# Fitting a minibinder to DprA

A phenylalanine, large and aromatic, sits on a helix of DprA, the DNA protecting protein of Pediococcus. The surface around it is the site considered here for an 88-residue minibinder. All structures and outcomes come from a prediction model and its scoring of the interface, not from laboratory measurement.

Target sequence, possibly a single domain: MDIRNFLVALKIVSRLNIKKQWEVFNENRTIKMASFKERINCCNCLTPKQKLETNNLYDQQNKFIKINKEFGGILTIVDSKFPKQLREIYCPPIVLFYRGDISILNTYLASIVGARDCSNYGKRVLLALIPQITPYLTIVSGLAKGVDCMAHEYTINNGGKTVAVIGTGLNQIYPKSNSKLQDIIAQKHLLITEYPLYAKPLRHHFVERNRIIAGISASTTVVEARKQSGSLITANFALSENRNVLAVPGEIFSETSQGTNDLIQAGARPLISLEDILEESII

Starting binder: DRDDREDERDEFKRDRQIYIMFLILRLLFDHFRDRFGREGSRRLNRLLRELLEAAMNGEDYREIFHFLLFEYDIYNGDDFDDYDDDDD

Predicted complex (target, then binder):
Amino acid sequence: MDIRNFLVALKIVSRLNIKKQWEVFNENRTIKMASFKERINCCNCLTPKQKLETNNLYDQQNKFIKINKEFGGILTIVDSKFPKQLREIYCPPIVLFYRGDISILNTYLASIVGARDCSNYGKRVLLALIPQITPYLTIVSGLAKGVDCMAHEYTINNGGKTVAVIGTGLNQIYPKSNSKLQDIIAQKHLLITEYPLYAKPLRHHFVERNRIIAGISASTTVVEARKQSGSLITANFALSENRNVLAVPGEIFSETSQGTNDLIQAGARPLISLEDILEESII
Amino acid sequence: DRDDREDERDEFKRDRQIYIMFLILRLLFDHFRDRFGREGSRRLNRLLRELLEAAMNGEDYREIFHFLLFEYDIYNGDDFDDYDDDDD
Repeated sequence: MDIRNFLVALKIVSRLNIKKQWEVFNENRTIKMASFKERINCCNCLTPKQKLETNNLYDQQNKFIKINKEFGGILTIVDSKFPKQLREIYCPPIVLFYRGDISILNTYLASIVGARDCSNYGKRVLLALIPQITPYLTIVSGLAKGVDCMAHEYTINNGGKTVAVIGTGLNQIYPKSNSKLQDIIAQKHLLITEYPLYAKPLRHHFVERNRIIAGISASTTVVEARKQSGSLITANFALSENRNVLAVPGEIFSETSQGTNDLIQAGARPLISLEDILEESII
Repeated sequence: DRDDREDERDEFKRDRQIYIMFLILRLLFDHFRDRFGREGSRRLNRLLRELLEAAMNGEDYREIFHFLLFEYDIYNGDDFDDYDDDDD
């Protein structure tokens, strides 16, 4: 099998973490044709136990590989269409599963994230901002409640393009309240995931997913965040990859502005006008 | 020269981004300090110093950064409410 088909099978069947999958890819880059077992058994980064388990999983899951290949689209790190910015991050995804229009990735991408319990202020910011940026920017978010959900919805309602990056398989609805929105994105926009079908919403999946949200875009804007918000993790991924971070200023006593105001105090660009996000997002 | 000014601006921006990242990480770890215990907190402080030193020396600090985020699981819950309901 060629390298592309190997990476797809590896991603679907293996229980290796994303760092090990990246190392296996690197050890296989120059091998044009080999069986799945030959490619696994040559890896110095794997223990004998990891090799045996991975080969057994491959042998047992021929049907599971087939249904994943038939359910939706597949983009691999060796494809020319794989986004350049995403390829350059630490430990990039070797395989992405998707539904919708993959050509959306060939536009200027800006990530918008924030609190799950978005305030009326956060809603007003998004209502004012989104119509102005959708002619220029494709909006990337994680399909979470609150800011993510509204960024997607307001983009769609204003005729823009959006990408949702999820932490589950394409056939999983999470959170359930976003069922209709997820279907619209999958049909008319772009829904992407690093995880095969049926993958559950595990805690570490969302940390892994946040690196993709940050890494696929030139900028990440945090609209509202508490001091311990998960959207601050996404901002940290963006900073670690030398991407631009913006934060919406808020009232000093508002709990949902404490995280964004902390980002601004630390040097993130305050988002106060359209030009702020356009300047950081269009390269 | 114009090129020299652009190089200095880019270096200043990167230094500021490293500082922001370190401050956010420290704030997050302070919030979850009780989760780690004394030995966990000592190891965490060592890793944070290693991260800062690598970053200030222009080394690739991203492995240490990813290790901190994934091994310590310091924060991943607030944007994904359903998974908090199903704690291990």

Each design makes replacements in the current lead, initially the starting binder, which the model cannot place reliably on DprA.

## 1. R16Q

Problem: What does R16Q, in the binder's first helix, achieve?

Solution: It is predicted to make little difference. Removing the charge leaves the placement uncertain, so there are no contacts to interpret. The starting binder stays.

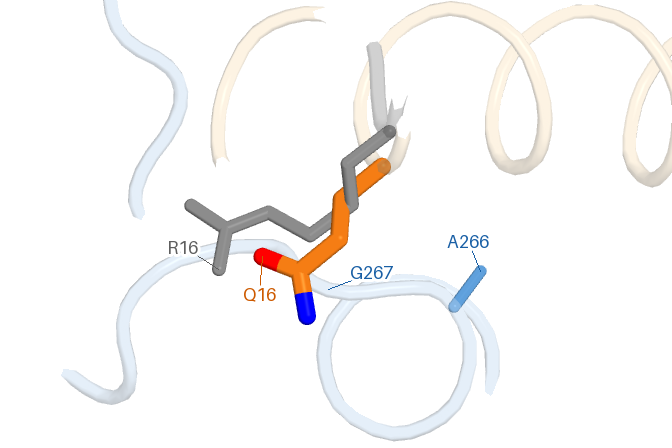
R16Q near target Ala266 and Gly267, with the old side chain gray, the new one orange and target residues blue. Each close-up shows one of several predicted models, with close polar atoms joined by dashes; a bond that most other predictions lack is treated as absent in the text.

## 2. I24M and F80Y

Problem: How do I24M in the first helix and F80Y in the tail loop fare together?

Solution: They are predicted to strengthen binding greatly, and this design becomes the current lead. The binder now docks: its Met24 lies against target Leu232, Asp262, Leu263 and Ala266, and its Tyr80 against target Arg203, Phe206, Val207, Gly230 and Ile233. Flexible methionine plausibly suits its largely nonpolar patch, but neither replacement can be credited alone.

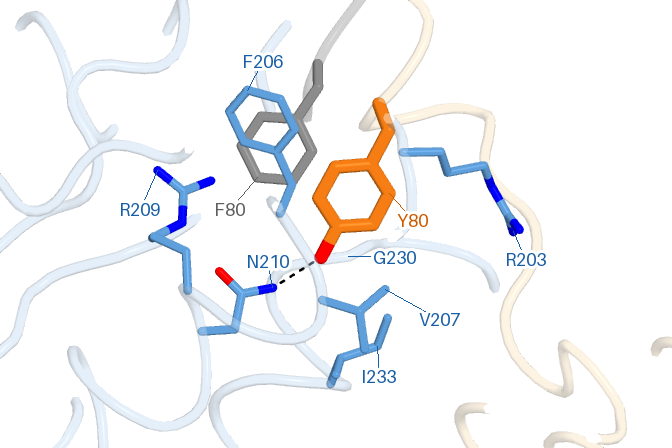
F80Y with target Arg203, Phe206, Val207 and Ile233.

## 3. F70H

Problem: What follows from F70H in the third helix?

Solution: It is predicted to be harmful and is dropped. Binder Phe70 rests on target Val207 and Glu208, whereas histidine finds no lasting contact. Its smaller, more polar ring probably covers the valine poorly.

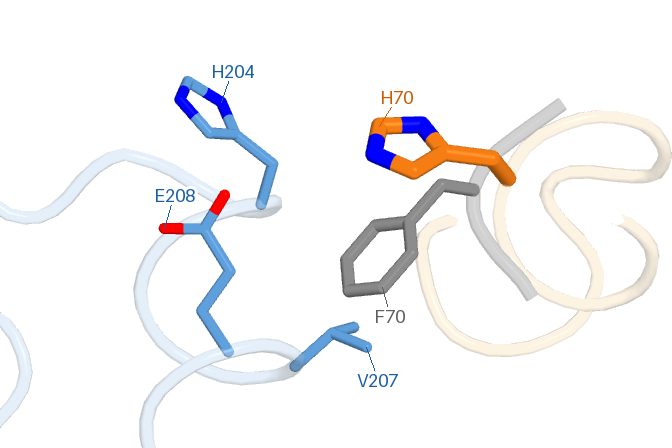
F70H with target His204, Val207 and Glu208.

## 4. Q17N

Problem: Q17N shortens a first-helix side chain by one carbon. Does that matter?

Solution: It is predicted to improve binding and is kept. Binder Asn17 still touches target Leu239 and hydrogen-bonds to the Arg243 backbone, while packing against target Asn242 becomes a hydrogen bond. The shorter amide seems better positioned, although binder Arg16 loses its bond to the target's Gly267 backbone.

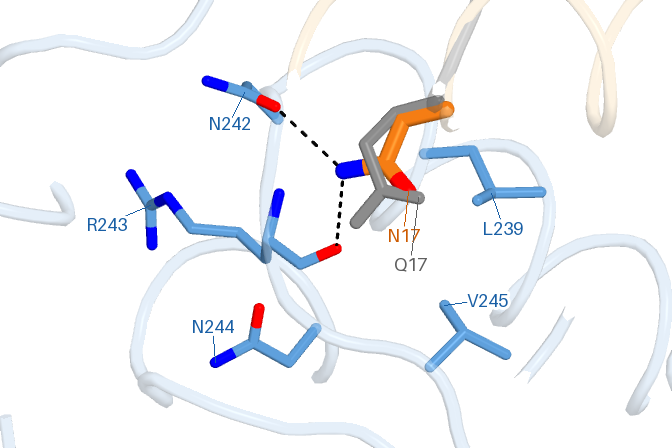
Q17N with target Leu239, Asn242 and Arg243.

## 5. N17S and R62W

Problem: What happens when N17S accompanies R62W in the third helix?

Solution: The design is far inferior by the score and is discarded. It no longer docks reliably. In the current lead, binder Arg62 forms a salt bridge with target Glu241, leans on Tyr90 and hydrogen-bonds to the Glu88 backbone. Tryptophan lacks that charge, and serine may be too short to replace Asn17. Either could be responsible.

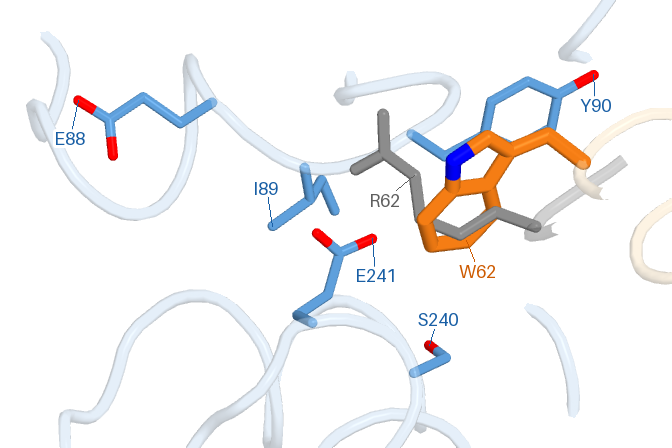
R62W with target Glu88, Tyr90 and Glu241.

## 6. E63Y, F70L and D85E

Problem: What comes of E63Y and F70L in the third helix, plus D85E in the tail?

Solution: The set is predicted to be harmless, but is not adopted. Binder position 63 keeps touching target Tyr90 and loses its salt bridge to Lys19, while binder Asp82 gains one to target Arg116. Binder Leu70 holds target Val207 and Glu208, though not Phe237, suggesting that a nonpolar side chain may suffice. Position 85 finds no stable partner either way.

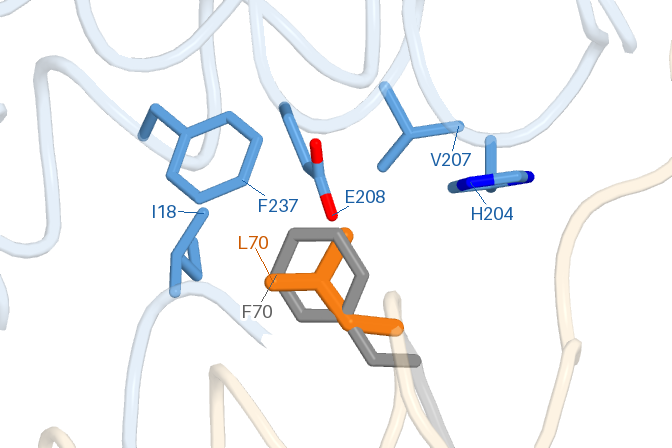
F70L with target Val207, Glu208 and Phe237.

## 7. R62E

Problem: What does reversing a charge with R62E do?

Solution: It is predicted to weaken binding, so arginine stays. Binder Glu62 still touches target Tyr90 but loses the bonds to Glu88 and Glu241, and probably repels the latter. Binder Glu63 also slips off Tyr90.

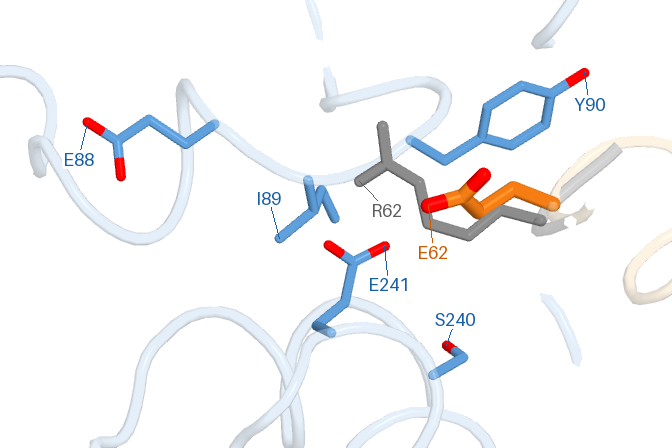
R62E with target Glu88, Tyr90 and Glu241.

## 8. N17L, H66R and D87W

Problem: How does N17L fare alongside H66R in the third helix and D87W in the tail?

Solution: Together they are predicted to impair binding severely, and none is kept. Reliable docking is lost. Leucine cannot make the side-chain hydrogen bonds of binder Asn17, but the design also replaces His66, which meets target Tyr90 and Phe237, and Asp87, which meets target Pro175. The cause is not isolated.

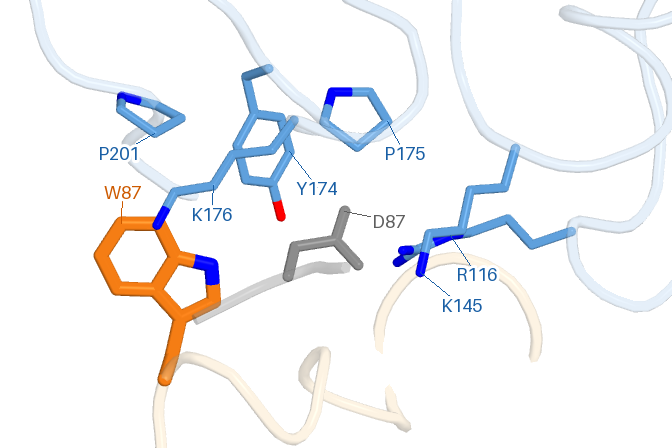
D87W, laid onto the earlier design's pose, with target Tyr174, Pro175 and Lys176.

## 9. Y75N

Problem: What is the effect of Y75N, late in the third helix?

Solution: It is about level by the score, and the current lead stands. Binder Tyr75 touches target Ile233 and hydrogen-bonds to Asn236 and, through its own backbone, Arg203. Asparagine only grazes target Val207 and Ile233, and binder Tyr80 leaves Arg203. The contacts do not explain why this costs so little.

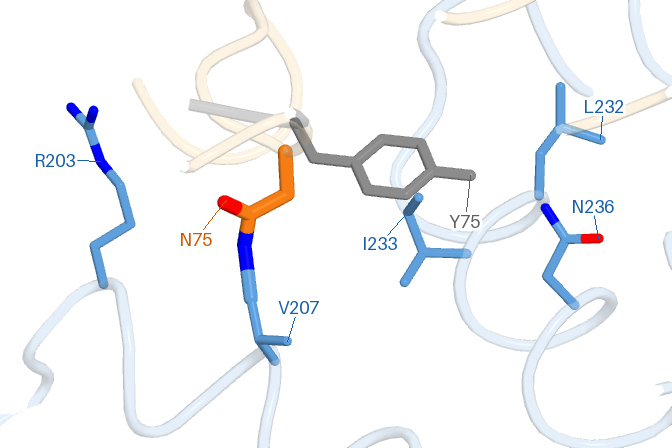
Y75N with target Arg203, Ile233 and Asn236.

## 10. F70L and Y80S

Problem: What if F70L is paired with Y80S in the tail?

Solution: The pair is predicted to be harmless and is not carried forward. Binder Leu70 again covers target Val207 and Glu208. Ser80 gives up the tyrosine's contacts with target Arg203, Gly230 and Ile233, while the binder's Asp82 backbone gains a hydrogen bond to target Arg116. The ring at 80 appears dispensable.

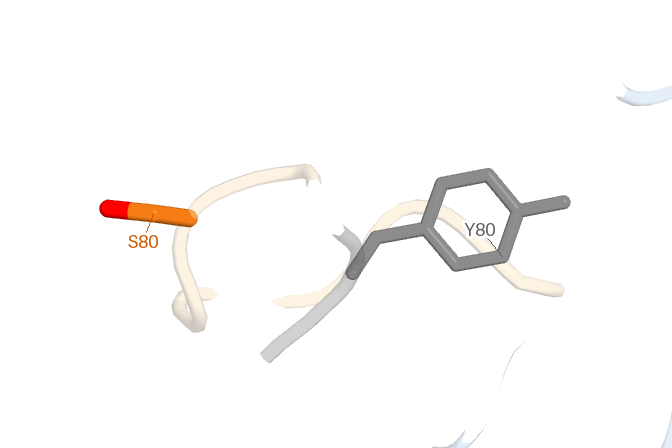
Y80S, with the old binder laid onto the new pose and no target residue near enough to draw.

## 11. I20L, M21H and H31L

Problem: How does the first helix take I20L, M21H and H31L?

Solution: They are predicted to be very harmful and are dropped. Binder Leu20 keeps the same partners, and Leu31 gains packing on target Lys227 and Gln228. However, His21 holds target Leu239 without Ser240, binder Met24 loses target Leu232 and Asp262, and binder Tyr61 loses its hydrogen bond to the Ser240 backbone. A rigid, polar histidine may unsettle the helix's fit, though it is not tested alone.

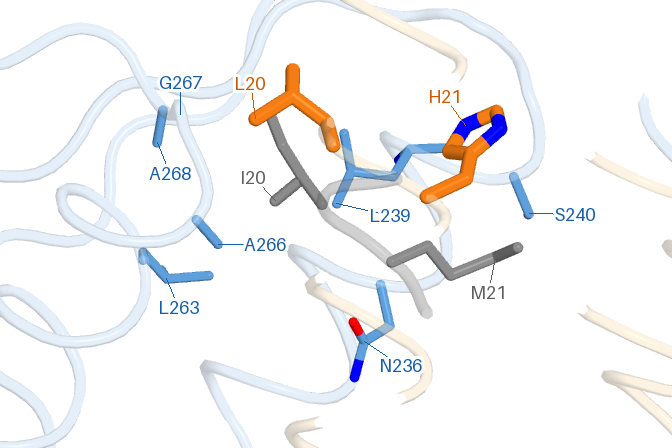
I20L and M21H with target Leu239, Ser240, Ala266 and Gly267.

## 12. L69A, Y80N and Y83W

Problem: What results from L69A in the third helix with Y80N and Y83W in the tail?

Solution: The design is superior by the score and becomes the current lead. Binder Tyr83 lies on target Tyr174 and Phe206; the broader Trp83 instead covers Pro201 and Arg203, with its backbone hydrogen-bonded to Tyr174. Binder Ala69 still touches target Phe237, binder Asn80 disengages, and binder Phe70 reaches target His204. Better tail packing or relieved crowding at 69 could each contribute.

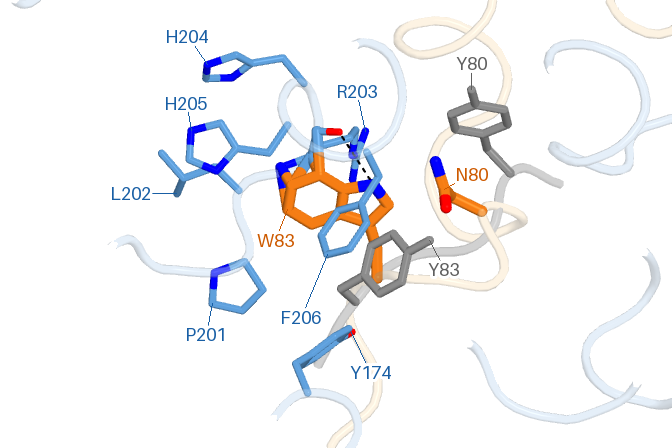
Y83W and Y80N with target Tyr174, Pro201, Arg203 and Phe206.

## 13. M21A and F70H

Problem: How do M21A and F70H, on separate helices, combine?

Solution: They are predicted to weaken binding sharply and are rejected. Binder Ala21 keeps target Leu239 but loses Asn236 and Ser240, while His70 keeps only target Val207. Binder Arg62 also stops packing against target Glu241, and new contacts elsewhere do not compensate. F70H is unfavorable alone in design 3, and lost bulk at 21 probably adds to the damage.

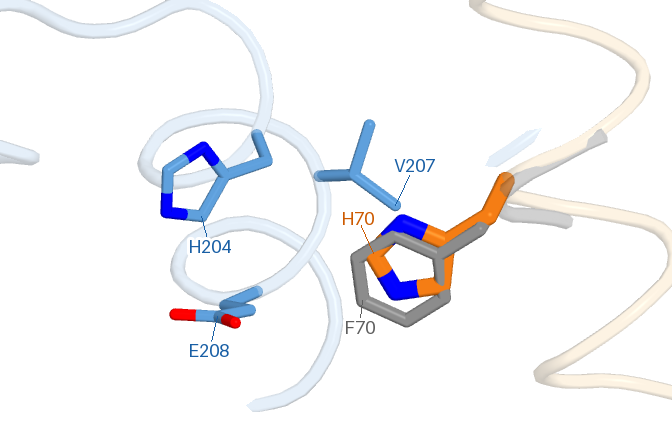
F70H with target His204, Val207 and Glu208.

## 14. H66D

Problem: What does an acid in the third helix, H66D, bring?

Solution: It is predicted to impair binding, so histidine stays. Binder His66 spans target Tyr90 and Phe237, while aspartate reaches only Tyr90. Binder Asn17 also loses its bond to target Arg243, although contacts appear at target Gln228 and Arg203. A small, charged group likely suits two aromatic neighbors poorly.

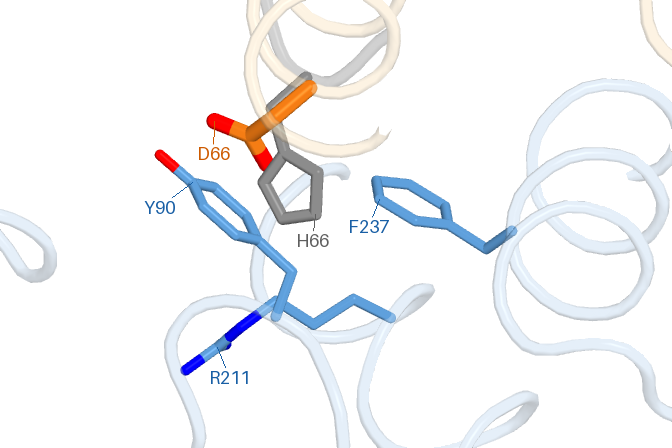
H66D with target Tyr90, Arg211 and Phe237.

## What DprA wants from a binder

Design 12 is the best overall, far superior to the start by the score and with a confidently predicted interface. Its net replacements are Q17N, I24M, L69A, F80N and Y83W.

Final sequence: DRDDREDERDEFKRDRNIYIMFLMLRLLFDHFRDRFGREGSRRLNRLLRELLEAAMNGEDYREIFHFLAFEYDIYNGDDNDDWDDDDD

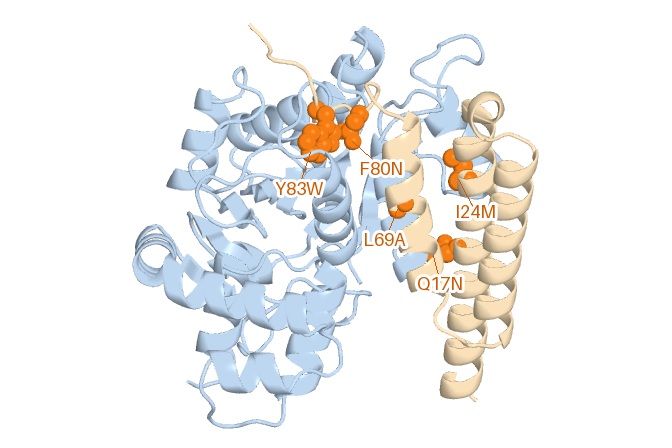
The final complex, with the target pale blue, the binder pale orange and side chains that differ from the start as orange spheres.

On the binder's first helix, the predictions favor a short amide at 17, bonded to target Asn242 and Arg243. They also appear to favor long nonpolar side chains at 21 and 24, against target Leu239, Leu232 and Leu263, though that evidence comes from combined replacements.

On the third helix, they favor arginine at 62 beside target Glu241, histidine over aspartate at 66 against target Tyr90 and Phe237, and a hydrophobic side chain at 70 over target Val207. In the tail, tryptophan at 83 may help. The rings at 75 and 80 seem optional.

The predictions argue against acids at 62 or 66 and histidine at 70, and, less certainly, against removing the amide at 17 or making position 21 small or polar.